# Variants of a minibinder against a Streptomyces DUF6299 protein

The target was a DUF6299 domain-containing protein from Streptomyces.

Target sequence: MWFSRAVGAAVCAAMMLTAPSASAAAWSYSYVTIDARGHVAEDGTLTLSGTYRCDKTSGPVYLASNIRQSHSRVTYAVNGATVVCDGDEHEWVHTNRAQPGRHRAGPASVKVNLMELRTGINGLPTPYWHAKREQDITLVEGTPPVQD

Starting binder: MEEFYFFDLKDDKLIIVIIYPSPERGGKEVIEVSIYDKNGEKFSGKVSRKKLKKILKKYDLEFFDDN

Co-folded model of the target and the binder:
């Protein structure tokens, strides 16, 4: 009779080991991830991807990606676009093309900025960071596989 | 259509580039650049595409597809 409530409580306690508590969610709210594998196609097309989350915005929010590889001093802006900040996690995918051979399979340093631009002085944007991340990833040859 | 590029550089330096069509100029391209460092905003203003390339080259930066 009351056995079901005891079993449910034990299951909830076990599940808390795999999920953040409500207090952790309140403090670690905005984030971005970068998939450990990106893709560089023969024609120079680069694809980067990951996830992000943000909320509580008063202006447009952008997710912008940069990439650098050790064979060059140059950092490339891959893409930047408005994104939805609604408190839910979303996927981001940036695809862009460079001259063939500019980027190579192998290690790459990727930076992602999840930034809100609020109205500033003289109409210029005033940046507010929801999240940013820098991560070494691996570029593999080809195009990203179809999910499932 | 508005294009948006961030460059998060060492020493807390940030470069923001916004490219958009101007409604007042019949959709002609406008390029705005803002440069920040640890002391705040160092530069903000509208620039030509030639000036933009010069600024980016100074910091070893490029756009991916800059036609």
């Amino acid at each position: 009779m009351w056995f079901s409530r005891a079993v449910g409580a034990a299951v909830c306690a076990a599940m808390m080991l795999t999920a953040p508590s409500a207090s952790a969610a309140a403090w670690s709210y905005s984030y971005v991830t970068i998939d450990a594998r990106g893709h560089v196609a023969e024609d120079g097309t680069l694809t980067l991807s990951g996830t992000y989350r943000c909320d509580k915005t008063s202006g447009p929010v952008y997710l912008a990606s940069n990439i650098r590889q050790s064979h060059s001093r140059v950092t490339y802006a891959v893409n930047g676009a408005t994104v939805v900040c609604d408190g839910d996690e979303h996927e981001w995918v940036h695809t862009n093309r460079a001259q063939p051979g500019r980027h190579r399979a192998g290690p790459a340093s990727v930076k992602v900025n999840l930034m809100e631009l609020r109205t500033g002085i003289n109409g210029l944007p005033t940046p507010y960071w929801h999240a940013k991340r820098e991560q070494d990833i691996t570029l593999v040859e080809g195009t990203p596989p179809v999910q499932d | 259509m508005e294009e948006f590029y961030f460059f998060d550089l060492k020493d807390d330096k940030l470069i923001i580039v916004i490219i958009y069509p101007s409604p007042e100029r019949g959709g002609k391209e406008v390029i705005e650049v803002s440069i920040y460092d640890k002391n705040g905003e160092k530069f903000s203003g509208k620039v030509s595409r030639k000036k933009l390339k010069k600024i980016l080259k100074k910091y070893d930066l490029e756009f991916f597809d800059d036609n």

Every structure and binding outcome here was predicted by computation rather than measured.

1. The first mutant, Leu61→Glu in the binder, seemed to leave predicted affinity about where it was. Both side chains lay against the target's Thr75. Elsewhere, binder Phe4 lost its contact with target Leu117 but gained a backbone hydrogen bond to Gly80, and binder Asp8 formed a salt bridge with target Lys111. The starting sequence remained the working design, the best so far and the basis for the next mutant.

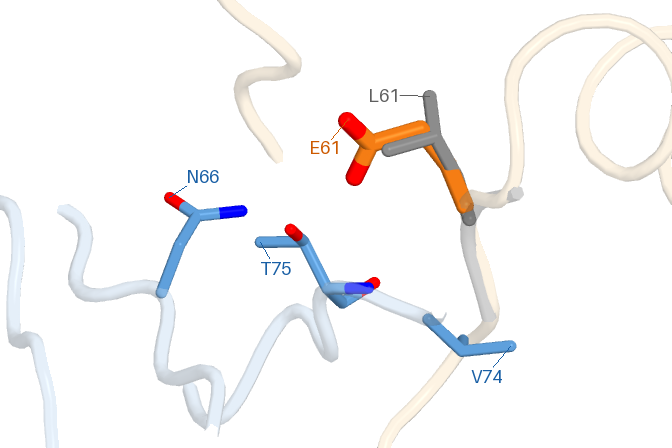
Leu61→Glu, with the old side chain in gray, the new one in orange, and target Asn66, Val74 and Thr75 in blue. These views use one predicted model apiece and draw its polar contacts as dashes; the text counts only contacts that most of the models share.

2. The Asp60→Tyr mutant, set against the working design, was predicted to be a roughly equivalent binder. This loop aspartate had formed a salt bridge with the target's Arg73. Tyrosine made a hydrogen bond instead, still rested against the arginine, and preserved the backbone bond to target Thr75. One polar interaction may have stood in for the other, and Asp60 stayed.

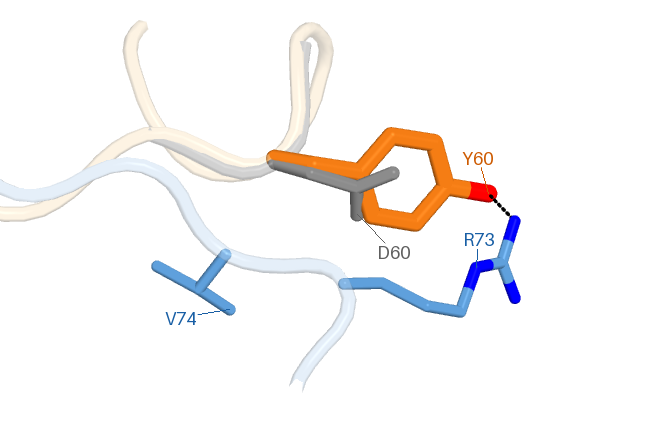
Asp60→Tyr beside target Arg73 and Val74.

3. For Phe64→Leu, the prediction was improved binding. The loop phenylalanine had sat among the target's Leu46, Ile67, Tyr76, Val78, Asn96, Arg97, Ala98 and His103. Leucine no longer reached Ile67 or His103, but kept the rest, along with the backbone hydrogen bond to target Ala77. Binder Asp8 also gained packing and a salt bridge with target Lys111. A smaller, more flexible hydrophobic group perhaps fitted this pocket more comfortably. Leu64 was carried forward.

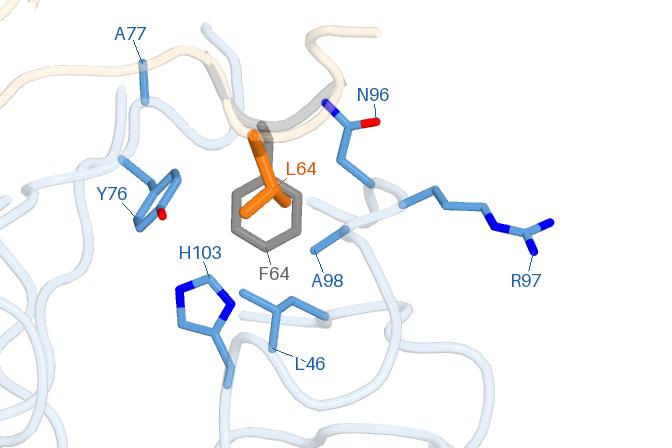
Phe64→Leu among target Leu46, Tyr76, Ala77, Asn96, Arg97, Ala98 and His103.

4. When Tyr36→Val was modeled, the stability of the complex was essentially unaffected. Tyrosine, on the binder's third strand, had touched target Pro127 and hydrogen-bonded to the backbone of Pro125. Valine, lacking a hydroxyl, kept only the Pro127 contact, while binder Asp8 picked up a hydrogen bond to target Asn113. The lost bond may have been worth little, or been offset. The working design kept Tyr36.

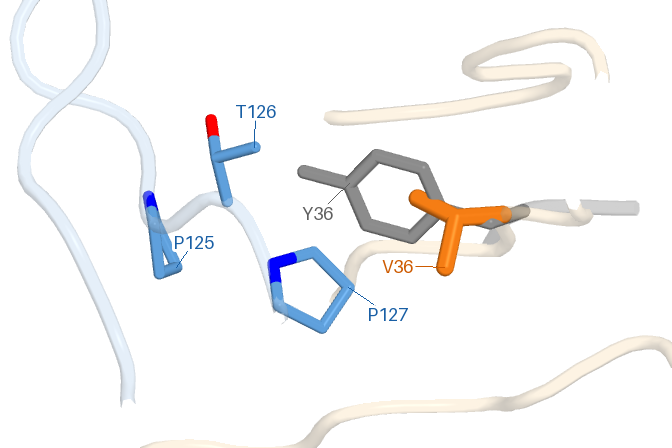
Tyr36→Val beside target Pro125, Thr126 and Pro127.

5. The Phe63→Ile mutant's predicted grip on the target was tighter than before. Phenylalanine, on the fifth strand, had only grazed target Tyr76, Ala77 and Arg102, and isoleucine grazed Ala77 alone. On either side, binder Glu62 gained a salt bridge with target Arg102, and binder Leu64 lost contact with target Arg97. The benefit may have been indirect, since a β-branched residue favors a strand and could help position its neighbors. Ile63 joined the working design.

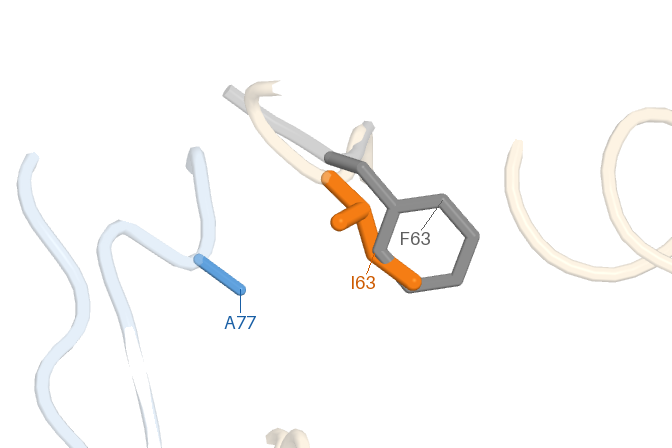
Phe63→Ile near target Ala77.

6. Phe4→Trp and Glu62→Asp together appeared to leave computed affinity much as it was. On the first strand, tryptophan kept the contact with target Tyr62, reached Leu117 and added a backbone hydrogen bond to Gly80. On the fifth, the shorter aspartate retained its backbone pairing but lost the salt bridge to target Arg102. A gain and a loss might have canceled, or both might have been small. Neither substitution was kept.

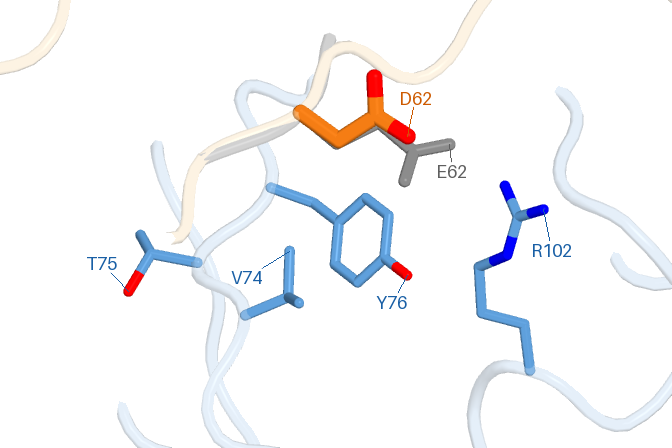
Glu62→Asp with target Val74, Thr75, Tyr76 and Arg102.

7. Compared with the working design, the Asp8→Glu mutant was predicted to be a stronger binder. Both acids formed salt bridges from the first strand to the target's Lys111 and Lys132, although glutamate gave up the packing and backbone hydrogen bond with Lys111. Binder Glu2 now lay against target Tyr62, and binder Phe7 against target Asn66. The extra methylene plausibly let the strand settle while the charge still reached both lysines. Glu8 was adopted.

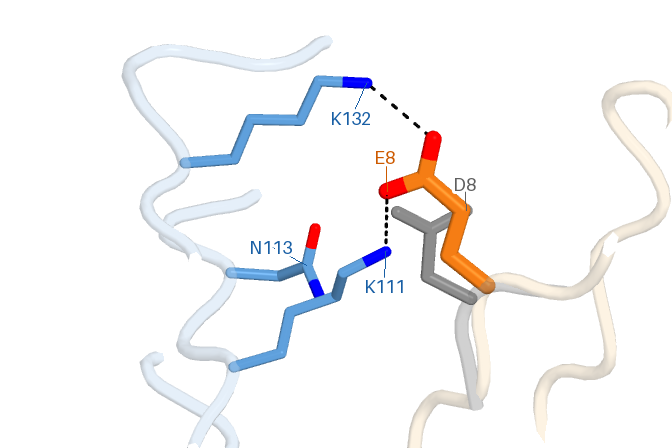
Asp8→Glu with target Lys111, Asn113 and Lys132.

8. For Phe6→Lys with Glu41→Val, the prediction was greatly weakened binding. Lysine occupied phenylalanine's place against target Asn113, Met115 and Trp129, and the backbone bond to Asn66 survived. In a binder loop, valine settled onto target Leu124, which glutamate had hardly reached. Putting a charge on the largely nonpolar methionine and tryptophan surface was a likely cost, but the substitutions were not tested separately. Both were dropped.

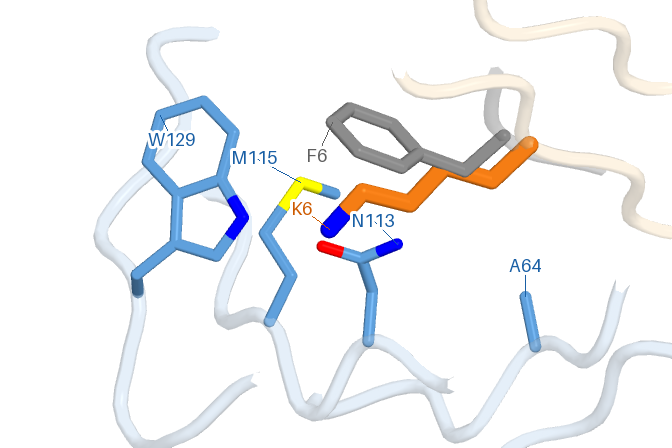
Phe6→Lys with target Ala64, Asn113, Met115 and Trp129.

9. When the binder's Asp66→Asn was modeled, the complex was about as stable as before. The loop aspartate had only brushed target Asn96 and Arg97, whereas asparagine hydrogen-bonded to Asn96. Meanwhile, binder Glu2 lost its packing against target Tyr62. A hydrogen bond so near the chain's end may gain little in competition with water. The working design kept Asp66.

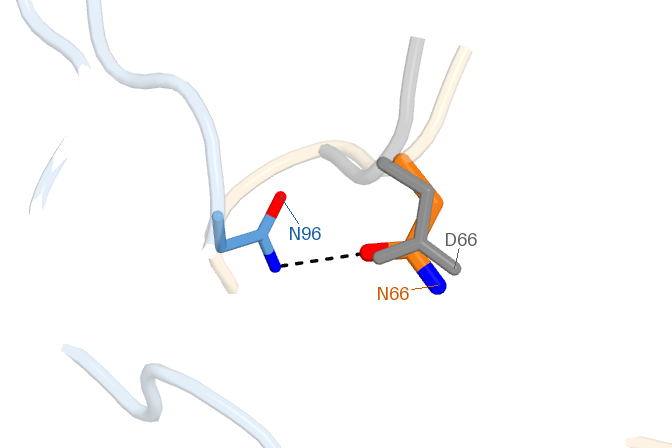
The binder's Asp66→Asn beside target Asn96.

10. The mutant combining Glu3→Lys and Phe6→Pro had a tighter predicted hold on the target. Glutamate had merely skimmed target Gly80, while lysine hydrogen-bonded to Asn79. Proline kept the contacts with target Asn113 and Met115 and the backbone bond to Asn66, exchanging Trp129 for Ala64. Binder Glu8 and Leu14 gained contacts with target Trp129 and Pro127, respectively, while binder Phe4, Leu61 and Leu64 lost their respective links to target Ala64, Thr75 and Asn96. The new hydrogen bond and the compact nonpolar ring may both have helped, but this mutant could not separate them. Both were carried forward.

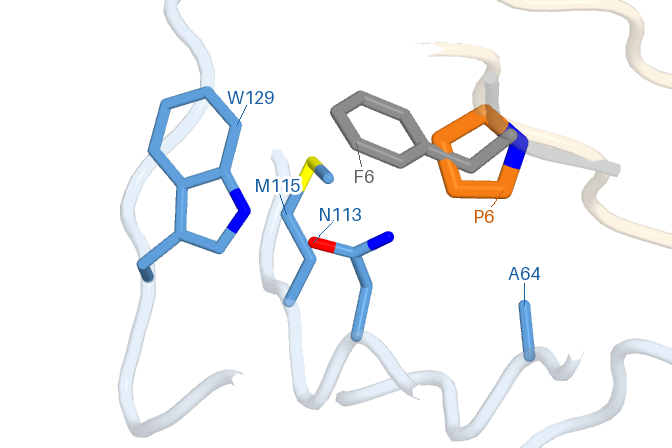
Phe6→Pro with target Ala64, Asn113, Met115 and Trp129.

11. Glu62→Gln seemed to leave modeled affinity about level. The neutral amide kept the contact with target Tyr76, and the backbone still paired with Thr75 and Ala77, but the salt bridge to Arg102 disappeared. This suggested that the charge contributed little here. Glu62 remained in the working design.

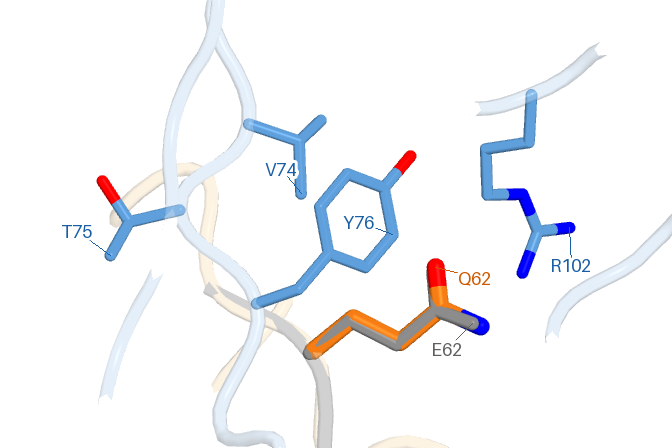
Glu62→Gln with target Val74, Thr75, Tyr76 and Arg102.

12. The Lys3→Thr mutant, set against the working design, was predicted to be a much weaker binder. The hydrogen bond to target Asn79 vanished, leaving only a glancing contact with Gly80, although binder Leu61 returned to target Thr75. Threonine can form hydrogen bonds, but it probably lacked the reach or the positive charge that suited this site. Lys3 stayed.

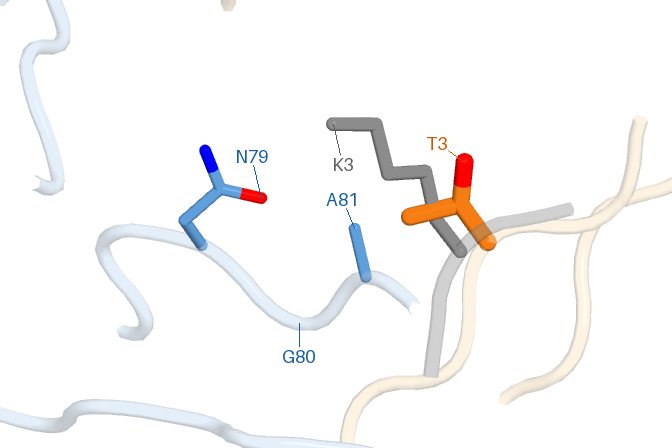
Lys3→Thr near target Asn79, Gly80 and Ala81.

13. For Leu61→Val, the prediction was essentially unchanged binding. In the working design, this fifth-strand leucine made only faint contact with target Val74 and Thr75, and valine did the same. Together with the earlier glutamate, that pointed to a tolerant position. The substitution was not kept.

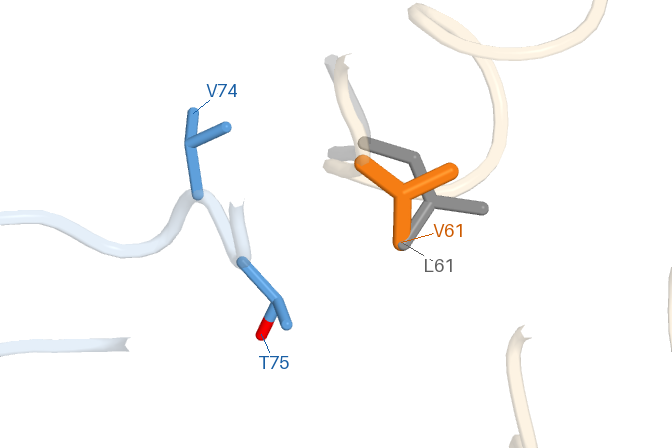
Leu61→Val beside target Val74 and Thr75.

14. When Lys3→Leu was modeled, the complex was greatly destabilized. Like threonine, leucine lost the bond to target Asn79 and scarcely met Gly80. Further along the strand, binder Pro6, Phe7 and Glu8 lost their packing against target Met115, Asn66 and Trp129, respectively. Aliphatic bulk apparently could not replace lysine's charged, hydrogen-bonding tip, and Lys3 was again retained.

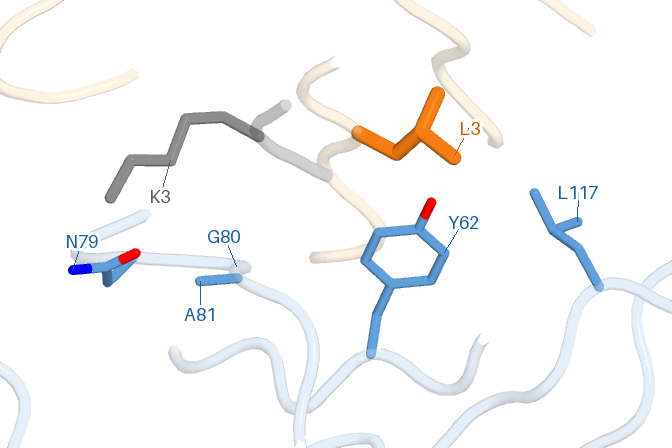
Lys3→Leu with target Tyr62, Asn79, Gly80, Ala81 and Leu117.

15. With Glu62→Asp alone, the predicted grip was neither appreciably tighter nor looser. Aspartate preserved the backbone bonds to target Thr75 and Ala77 and the contact with Tyr76, but lost the salt bridge to Arg102. Shortening the acid thus agreed with neutralizing it: that bridge appeared dispensable. The working design was unchanged.

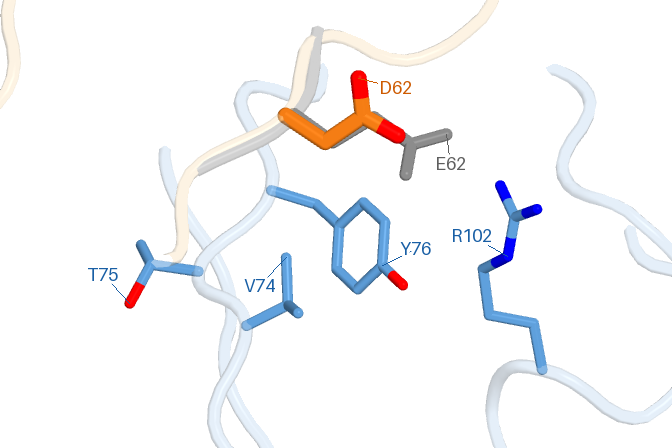
Glu62→Asp beside target Val74, Thr75, Tyr76 and Arg102.

16. Glu8→Phe appeared to leave predicted affinity lower. The ring lay against target Asn113, Trp129 and Lys132, but the salt bridges to Lys111 and Lys132 were gone, and the binder shifted on the target. Its Lys3, Tyr5 and Ile63 gained contacts with target Ala81, Gly80 and Ala77, respectively, while its Pro6 left target Met115 and its Leu14 left target Pro127 and Trp129. The acid had probably helped hold the strand in place, and Glu8 was kept.

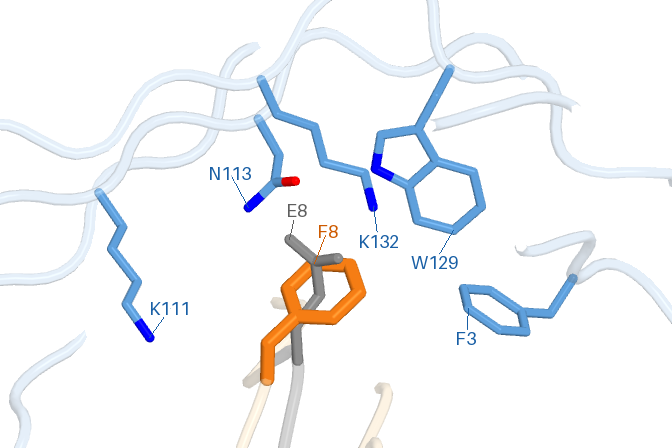
Glu8→Phe with target residues including Lys111, Asn113, Trp129 and Lys132.

17. Against the working design, the mutant with Phe7→Thr and Asp60→Trp was predicted to be a far weaker binder. On the first strand, threonine replaced aromatic packing against target Asn66 and Ala77 with a hydrogen bond to Asn66. Tryptophan lay against target Arg73 and Val74 and kept the backbone bond to Thr75, but lost the Arg73 salt bridge. Binder Leu61 regained target Thr75. Since tyrosine had been tolerated at position 60, losing Phe7 was the likelier cause, though neither substitution was isolated. Both were discarded.

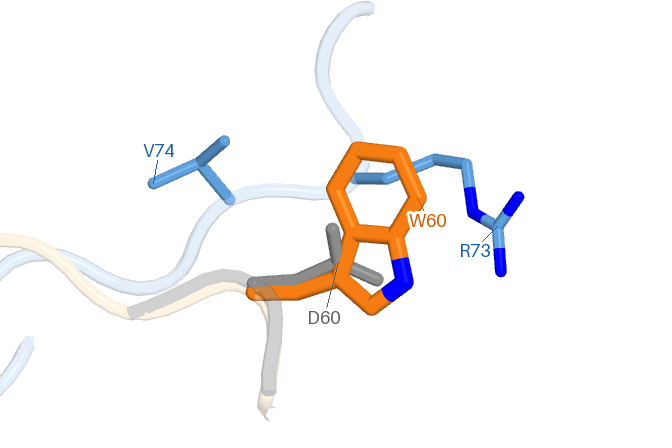
Asp60→Trp beside target Arg73 and Val74.

The best design overall was the tenth mutant, which carried Glu3→Lys, Phe6→Pro, Asp8→Glu, Phe63→Ile and Phe64→Leu. It was predicted to bind far better than the starting binder, and its interface was modeled with confidence.

Final binder: MEKFYPFELKDDKLIIVIIYPSPERGGKEVIEVSIYDKNGEKFSGKVSRKKLKKILKKYDLEILDDN

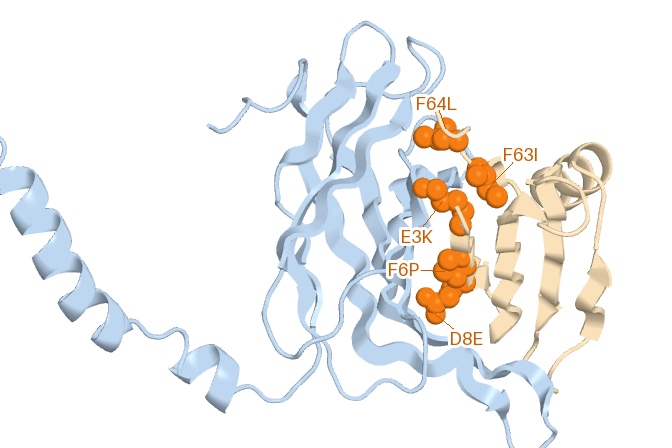
The final complex, with the target in pale blue, the binder in pale orange, and side chains that differ from the start as orange spheres.

Taken together, the predictions favored an interface carried by two stretches of the binder. Along the first strand, they favored lysine at position 3, reaching target Asn79, and glutamate at position 8, pairing with target Lys111 and Lys132. Between these lay nonpolar rings: Phe4 against target Tyr62, Met115 and Leu117, Pro6 against target Ala64, Asn113 and Met115, and Phe7 against target Asn66 and Ala77. The preferences at those three positions were less certain, because each was changed only alongside another.

The second stretch, binder positions 60 to 64, paired its backbone with target Thr75 and Ala77. Here the predictions favored β-branched isoleucine at 63 and medium-sized, hydrophobic leucine at 64, each over phenylalanine. Positions 60, 61 and 62 tolerated the single substitutions tried, as did 36 and 66, and the salt bridges to target Arg73 and Arg102 appeared optional.

The clearest things to avoid, according to the predictions, were a shorter, uncharged residue at binder position 3 and an aromatic ring in place of the acid at 8. On the weaker evidence of double mutants, they also disfavored a positive charge at 6 and a small polar side chain at 7.